Side-chain requirements for a nanobody against a VapC family toxin

A protein surface that mixes hydrophobic and charged groups poses a double problem: a binder must cover the nonpolar side chains without denying the polar ones water or a hydrogen-bonding partner. The site considered here, on a VapC family toxin of a type II toxin-antitoxin system from Bacteroidota, is of this kind, with leucine, valine and phenylalanine lying among acidic residues. All structures and binding changes described are predictions of a computational model, not observations.

Target sequence: MNGNKVVLDSNIIIYLTKKQVEGTFLLNYDEVYVSIVAYMEVLGFHFTDPQEQQGTEEFLRQVEIIHTDFLIADFVIGYRKTRKIKLPDAITLATARRLNADLITVNEQDFRGLDPLVRIVVPPLIDR

Starting nanobody: EVQLVESGGGLVQAGGSLRLSCVASGIDKIMSRKAWYRQPPGNERDWVATIFADFTKLADSVKGRFTVSRDNAKNTLYLQMNSLEPEDTATYYCWDRRNKIWGQGTLVTVSS

The predicted pose of the binder on its target:
């Protein structure tokens, strides 16, 4: 049963910090994960607002960071043989597959159909 | 080792207010996923509220009357209970979803 684990892509973390996604969906999951690559992408982002950077850092202290191991690497290799996909995206998807977790993203299109065993979830956007 | 200790329970008349505290210690961070549950006498534990970071959700039965918040400096989670009803009488427990650890509970009794 897959039900209660989630991996966040880097854009979702930024959207949460900027309040462009309503984050209460995270309350339905027992375990929240971020790949080491998504962690690097998010904290490598140039924030213009120091409060957004601080909030993002505080959020990331609460999630589990998953390092890439050989099992994740094997999934990544398979994905990149099937489709032209950016390496960070492939690692994020492979991390979700490795953990039997949902993948939360703003861009389902980047992942659609690549791994049928990973459920792709797009949370509701906060409309203006 | 993660430990959770609840406090703030007591006897209060209907319509009154109480604030419960849950102090977390050990490696656990107070900003991690926590929840409040309550167990009425002779009944099962019922979910009351969940908090993760700044995101919160409350059970329908307490929405509008209860709020949940945290104080990171004190490693403390709060449950503010207003407009208490006799049906709110229960032992209230703090729950860490990540470590699957319960606190010892604090008894709230609401008299009519």
């Amino acid at each position: 049963m897959n039900g209660n684990k989630v991996v966040l892509d880097s854009n979702i973390i930024i959207y949460l910090t900027k309040k462009q996604v309503e984050g209460t969906f995270l309350l339905n999951y027992d375990e929240v994960y971020v790949s080491i690559v998504a962690y690097m992408e998010v904290l490598g982002f140039h924030f213009t607002d120091p409060q957004e950077q601080q909030g993002t850092e505080e959020f990331l202290r609460q999630v589990e960071i998953i390092h890439t191991d050989f099992l994740i690497a094997d999934f990544v290799i398979g994905y990149r043989k099937t489709r032209k996909i950016k390496l960070p995206d492939a690692i994020t998807l492979a991390t979700a597959r490795r953990l039997n977790a949902d993948l939360i993203t703003v861009n389902e299109q980047d992942f659609r159909g690549l791994d049928p065993l990973v459920r792709i979830v797009v949370p509701p956007l906060i409309d203006r | 080792e993660v430990q959770l200790v609840e406090s703030g329970g007591g006897l209060v008349q209907a319509g009154g207010s109480l604030r419960l505290s849950c102090v977390a210690s050990g490696i656990d961070k107070i900003m991690s996923r926590k929840a409040w549950y309550r167990q009425p006498p002779g009944n099962e534990r019922d979910w009351v509220a969940t908090i993760f970071a700044d995101f919160t959700k409350l059970a329908d039965s307490v929405k509008g009357r209860f709020t949940v918040s945290r104080d990171n400096a004190k490693n403390t989670l709060y449950l503010q209970m207003n407009s208490l009803e006799p049906e709110d009488t229960a032992t209230y427990y703090c729950w860490d979803r990540r470590n699957k650890i319960w606190g010892q509970g604090t008894l709230v009794t609401v008299s009519s």

Residues are numbered sequentially along each chain, without an antibody numbering scheme. Initially, the binder's F52 and F55 in CDR2 rest against the target's helical L26 and its neighbors, while M31 in CDR1 and A53 in CDR2 meet target Q62. In CDR3, R97 and R98 form salt bridges with target D30 and E64, respectively. Each step makes substitutions in the binder and is compared with the reference, the best design up to that point.

Step 1. For the binder carrying R98→P, predicted association with the target is disfavored relative to the reference. The arginine pairs with E64 on a target strand, whereas the variant cannot be placed with confidence. Proline both removes the charge and constrains the CDR3 backbone, and either could be responsible.

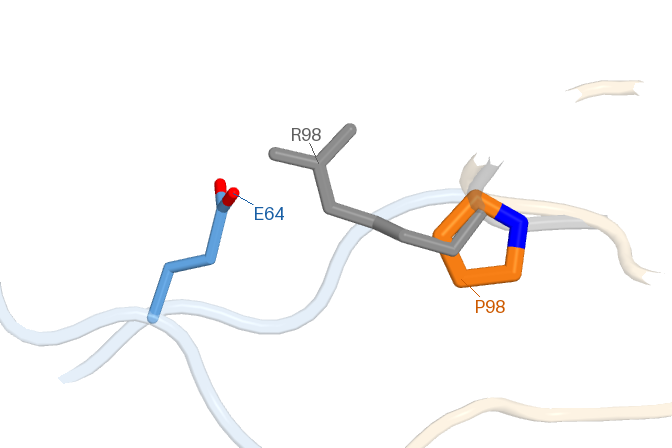
R98→P laid onto the reference pose near target E64, with the old side chain gray, the new one orange and target residues blue. These views use one predicted model apiece and draw its polar contacts as dashes; the description keeps to bonds found in a majority of the models.

Step 2. The computed outcome of R33→L + I51→P + A53→V for engagement of the target is a loss. In the reference, R33 in CDR1 grazes target Y29 and D30, I51 grazes target L27, and the A53 backbone hydrogen-bonds to target Q62. No reliable pose emerges for the variant. Proline may distort CDR2, but the three effects cannot be separated.

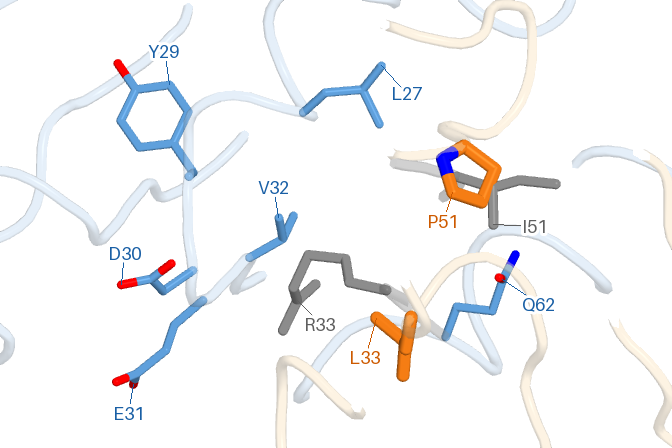
R33→L and I51→P laid onto the reference pose near target L27, Y29 and D30.

Step 3. The modelled complex of the target and the binder bearing M31→G + A53→V is likely tighter than with the reference. Glycine gives up most of methionine's contact with target Q62, while valine exchanges the backbone hydrogen bond for packing against target F59 and Q62. Covering the phenylalanine plausibly repays these losses, although neither substitution is isolated. Both are carried forward.

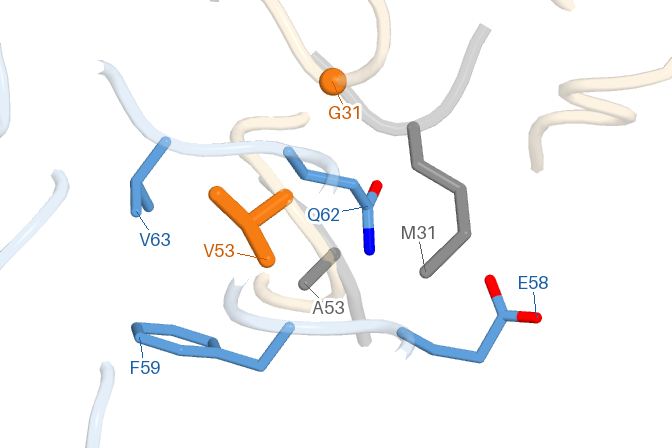
A53→V and M31→G beside target F59, Q62 and V63.

Step 4. If D28→E + F52→I + F55→Y is introduced, binding is predicted to be better. Position 28 in CDR1 has no steady contact in either form. F52 touches target L26 and V32; isoleucine retains these and adds L27, Y29 and D30, while Y55 extends from target G23 and L26 to L27. The binder's R33 gains a backbone-to-backbone hydrogen bond with target D30, and V53 reaches target V32. The smaller, branched residue at 52 may let the chains settle closer. This variant becomes the reference.

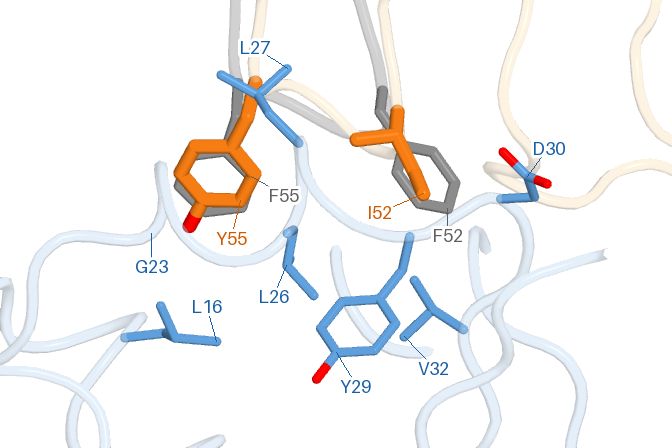
F52→I and F55→Y among target G23, L26, L27, Y29, D30 and V32.

Step 5. With V53→K, modelled association is strongly disfavored relative to the reference. Valine lies against target V32, F59 and Q62, and the lysine variant has no dependable pose. A charged amine in this largely nonpolar recess would probably shed water without finding a compensating carboxylate.

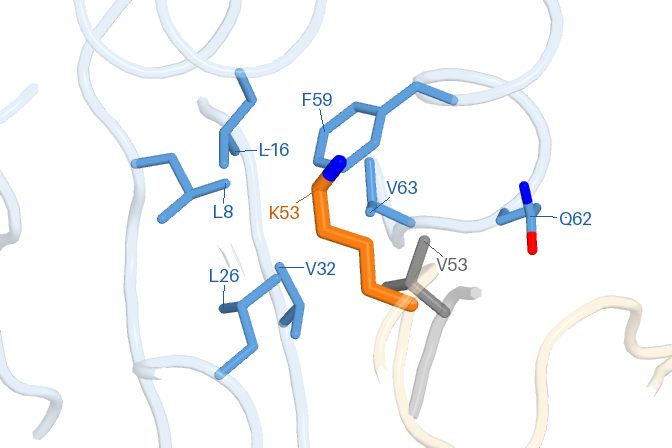
V53→K laid onto the reference pose near target V32, F59 and Q62.

Step 6. The predicted result of R33→T is a loss. Arginine now hydrogen-bonds to the backbone of target L27 and Y29 and forms a salt bridge with target D30. Threonine keeps the Y29 bond and the backbone pairing and packing with D30, but neither the salt bridge nor the L27 bond. The binder's T50 and R97 pick up target L27, yet I52 and V53 lose some packing. A long, positive side chain appears to suit this acidic loop.

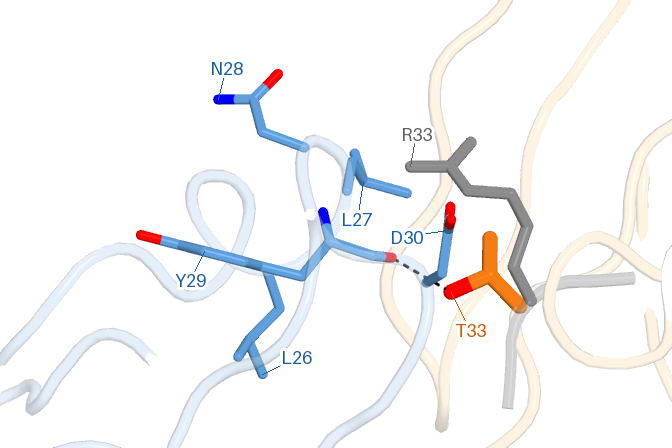
R33→T beside target L27, Y29 and D30.

Step 7. The complex formed with G31→F + R33→F + I52→V is expected to be looser than that of the reference. The pose shifts, and F31 makes no lasting contact where glycine brushed target Q62 and V63. F33 lies against target V32 but forfeits arginine's polar network, while V52 retains only target L26 and L27. Both the polar anchoring and the hydrophobic coverage diminish, so no single cause can be assigned.

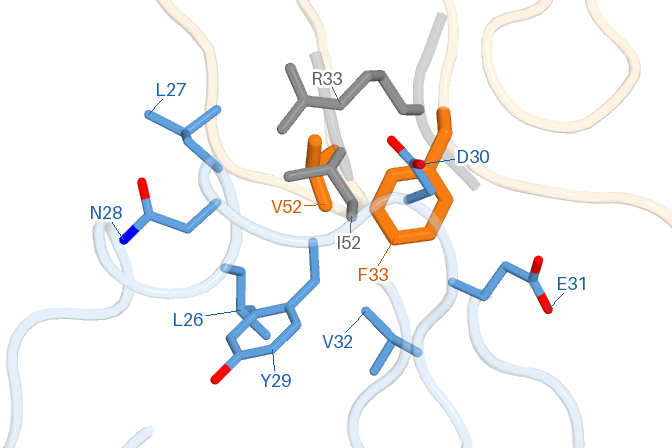
R33→F and I52→V near target L26, L27, D30 and V32.

Step 8. If I30→V is made, predicted binding is better. This CDR1 isoleucine only skims target Q62 and V63, whereas valine packs against V63 and E64, and the binder's R98 gains contact with target Y33. The shorter side chain may seat the loop differently against the target. V30 is retained.

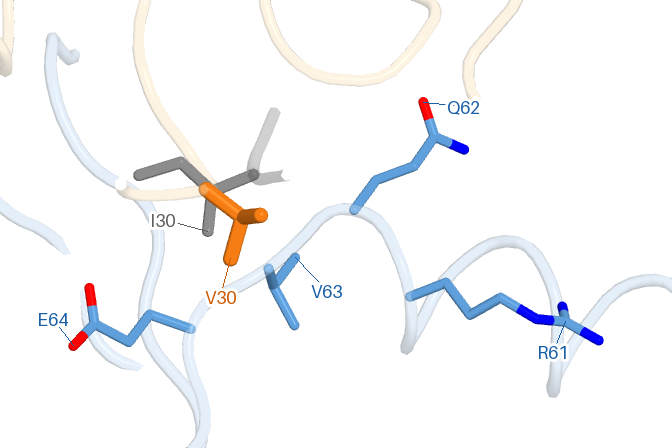
I30→V beside target Q62, V63 and E64.

Step 9. For the binder carrying R33→K, computed association is on par with the reference. Lysine loses the hydrogen bond to the target Y29 backbone but preserves the L27 bond and every interaction with target D30. Set beside threonine, this suggests that charge and reach matter more than the guanidinium group itself. The reference keeps arginine.

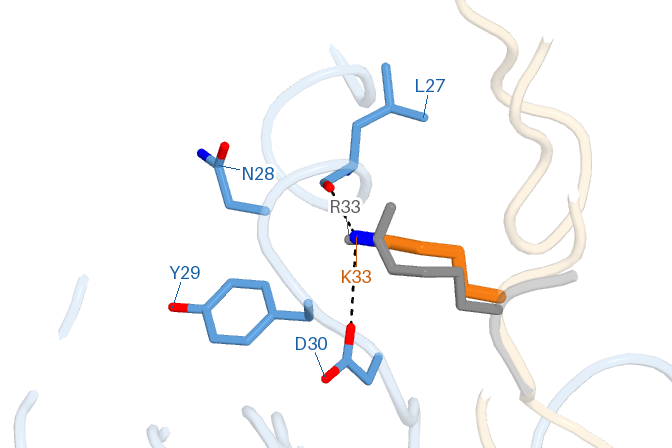
R33→K beside target L27, Y29 and D30.

Step 10. The modelled outcome of R33→K + D54→M + R97→K is an improvement. K33 behaves as before. In CDR2, methionine trades aspartate's hydrogen bond to target Q62 for packing on target F59, which the binder's Y55 now also reaches. K97 still touches target D30, though without a salt bridge. Since R33→K alone is neutral, the gain probably involves the other two, with burial of F59 a plausible source. All three enter the reference.

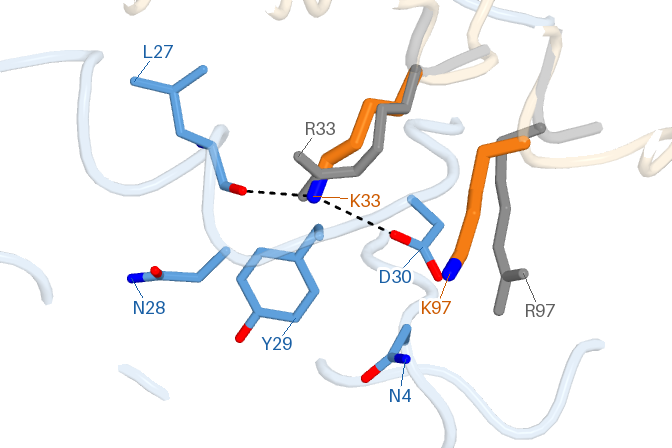
R33→K and R97→K near target L27, Y29 and D30.

Step 11. The complex with the binder bearing S32→Q + V53→Y + R98→T is predicted to be far looser. Position 32 in CDR1 makes only glancing contacts with either side chain. Tyrosine adds target L26 and V63 to valine's partners, but threonine abandons arginine's salt bridges to target E31 and E64 and its hydrogen bond to target Y33. The binder's G31 also loses its backbone bond with target V32. Lost charge pairing, crowding at 53, or both could explain the decline.

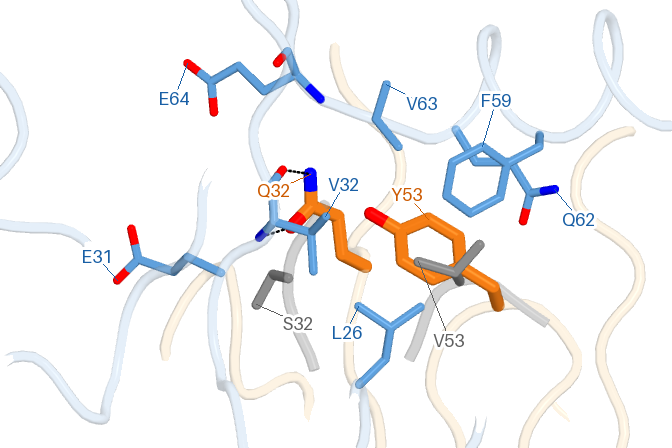
V53→Y and S32→Q among target L26, V32, F59, Q62 and V63.

Step 12. If V53→I + Y55→N is introduced, binding is expected to be poorer. Isoleucine keeps valine's contacts and adds target L26. Asparagine hydrogen-bonds to the target G23 backbone and touches L27, but leaves target L26 and F59, which tyrosine covered. The new polar bond may be a poor exchange for an aromatic ring, though a cost from isoleucine is not excluded.

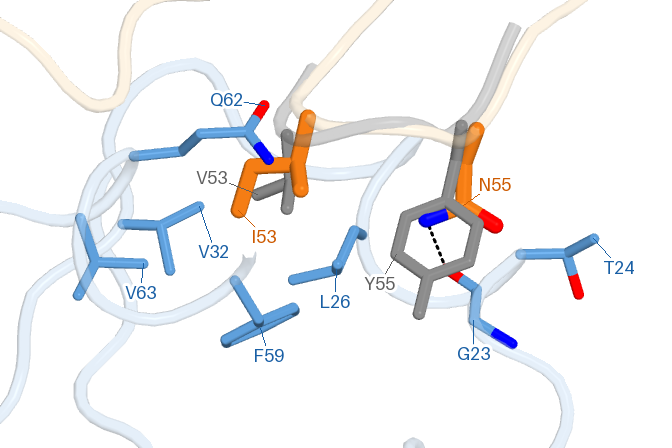
V53→I and Y55→N near target G23, L26, V32 and F59.

Step 13. With V30→A + T50→L + I52→W, predicted association is strongly disfavored. Alanine loses valine's packing on target Q62 and V63, while L50 in CDR2 firms up a marginal contact with target L27. Tryptophan leaves target L27 and D30 for F59 and V63. The binder's G31 and K33 lose hydrogen bonds to the target backbone, suggesting that added bulk pries CDR1 away despite the new packing.

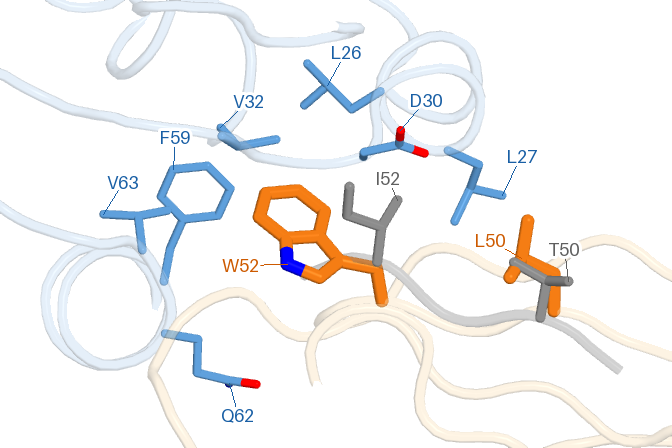
I52→W and T50→L among target L26, L27, V32 and F59.

Step 14. The computed effect of V30→L is no change. Leucine keeps contact with target V63 but not Q62, and the binder's R98 regains packing on target Y33. Because valine outperformed isoleucine in an earlier background, size alone does not explain this position. Valine stays.

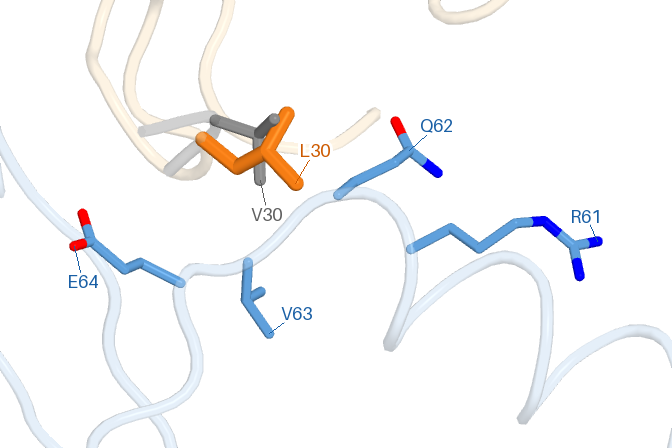
V30→L beside target Q62 and V63.

Step 15. The modelled complex with the binder bearing K34→N is likely tighter than with the reference. Neither residue at this CDR1 position touches the target steadily, so the effect appears indirect. The binder's S32 now packs on target E31 and hydrogen-bonds to it through both backbone and side chain, while V30 loses its packing and G31 its bond to target V32. The loop seems to rearrange, for reasons the contacts do not reveal. N34 is adopted.

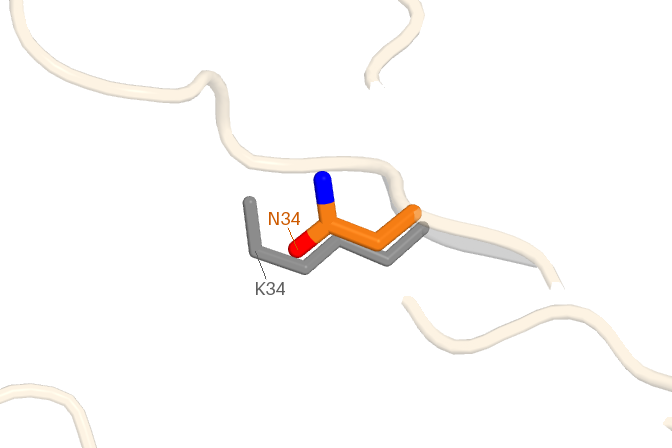
K34→N, with no target residue close enough to be drawn.

Step 16. If I52→S is made, predicted binding is much poorer. Isoleucine spans target L26, L27, Y29, D30 and V32, whereas serine merely brushes L27 and Q62. The binder's K33 loses a bond to the target Y29 backbone, and framework N72 loses its hold on target Q62. This single substitution suggests that hydrophobic filling at 52 also supports the surrounding polar contacts.

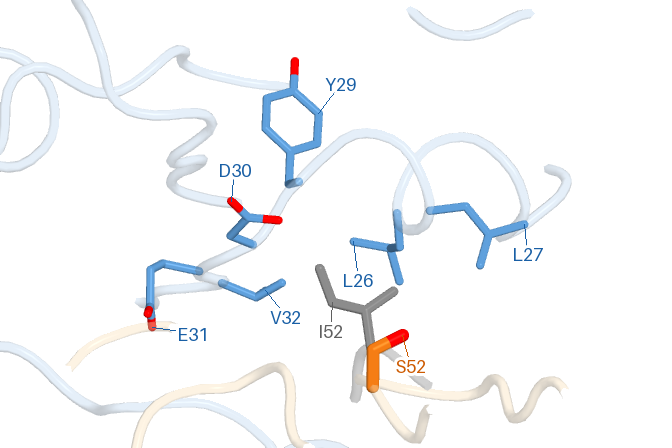
I52→S among target L26, L27, Y29, D30 and V32.

Step 17. For K33→R + I52→P + K97→S, computed association is heavily disfavored. The reference has all three residues against target D30, but the variant yields no trustworthy pose. Arginine has already proved compatible at 33, so suspicion falls on proline, which removes isoleucine and restricts CDR2, and on the loss of lysine near the aspartate.

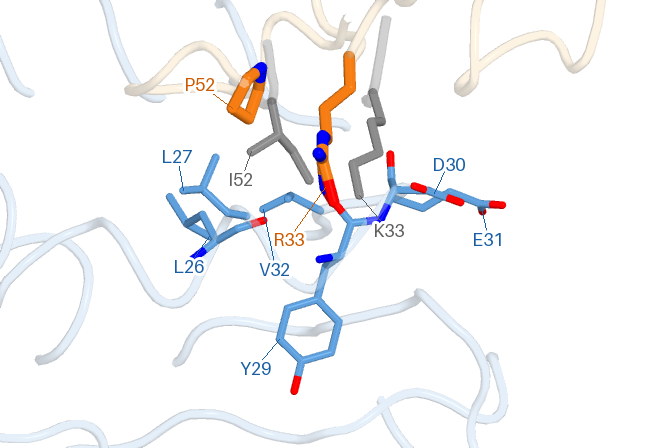
K33→R and I52→P laid onto the reference pose near target L26, L27, D30 and V32.

Step 18. The predicted outcome of G31→R + K33→R + T56→Y is a loss. R33 reproduces lysine's contacts, and positions 31 and 56 (CDR2) remain at the margin of the interface. However, the binder's S32 loses its hydrogen bonds to target E31, and N72 its bond to the target R61 backbone, although V30 recovers its packing. Replacing the flexible glycine may undo the CDR1 arrangement of step 15, but this is not tested alone.

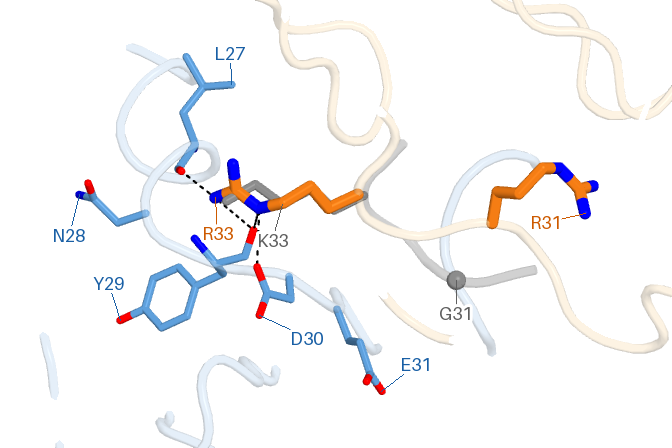
K33→R and G31→R near target L27, Y29, D30 and E31.

The best design is therefore that of step 15, carrying D28→E + I30→V + M31→G + R33→K + K34→N + F52→I + A53→V + D54→M + F55→Y + R97→K. Its interface is modelled with confidence, and it is predicted to bind far better than the starting nanobody.

Final sequence: EVQLVESGGGLVQAGGSLRLSCVASGIEKVGSKNAWYRQPPGNERDWVATIIVMYTKLADSVKGRFTVSRDNAKNTLYLQMNSLEPEDTATYYCWDKRNKIWGQGTLVTVSS

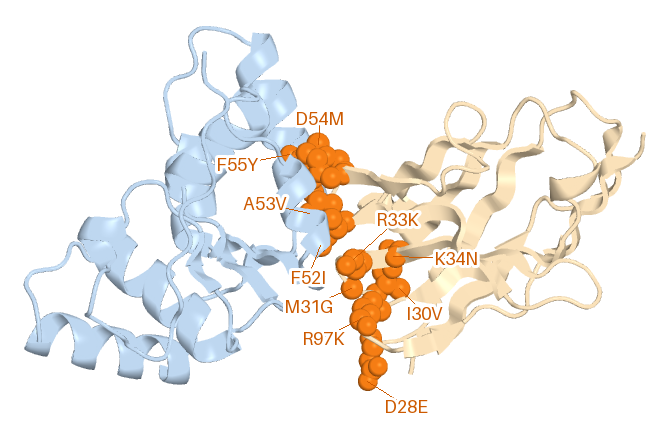
The final complex, with the target pale blue, the binder pale orange and side chains that differ from the start shown as orange spheres.

The predictions favor a hydrophobic CDR2 over target L26, L27, V32 and F59, with a medium, branched side chain at 52 (isoleucine) and a compact nonpolar one at 53 (valine). Methionine at 54 and tyrosine at 55 extend this cover, although neither is tested alone. Around that core, the model prefers lysine or arginine at 33 for target D30 and the adjacent backbone, and arginine at 98 for target E31 and E64. The binder's S32 and N72 add hydrogen bonds, with asparagine at 34 apparently helping indirectly. The clearest things to avoid are a small polar residue at 52, lysine at 53, a short uncharged residue at 33 and proline at 98. Proline in CDR2 and bulky replacements at 31, 52 or 53 also fare poorly in the predictions, though only in combination with other substitutions.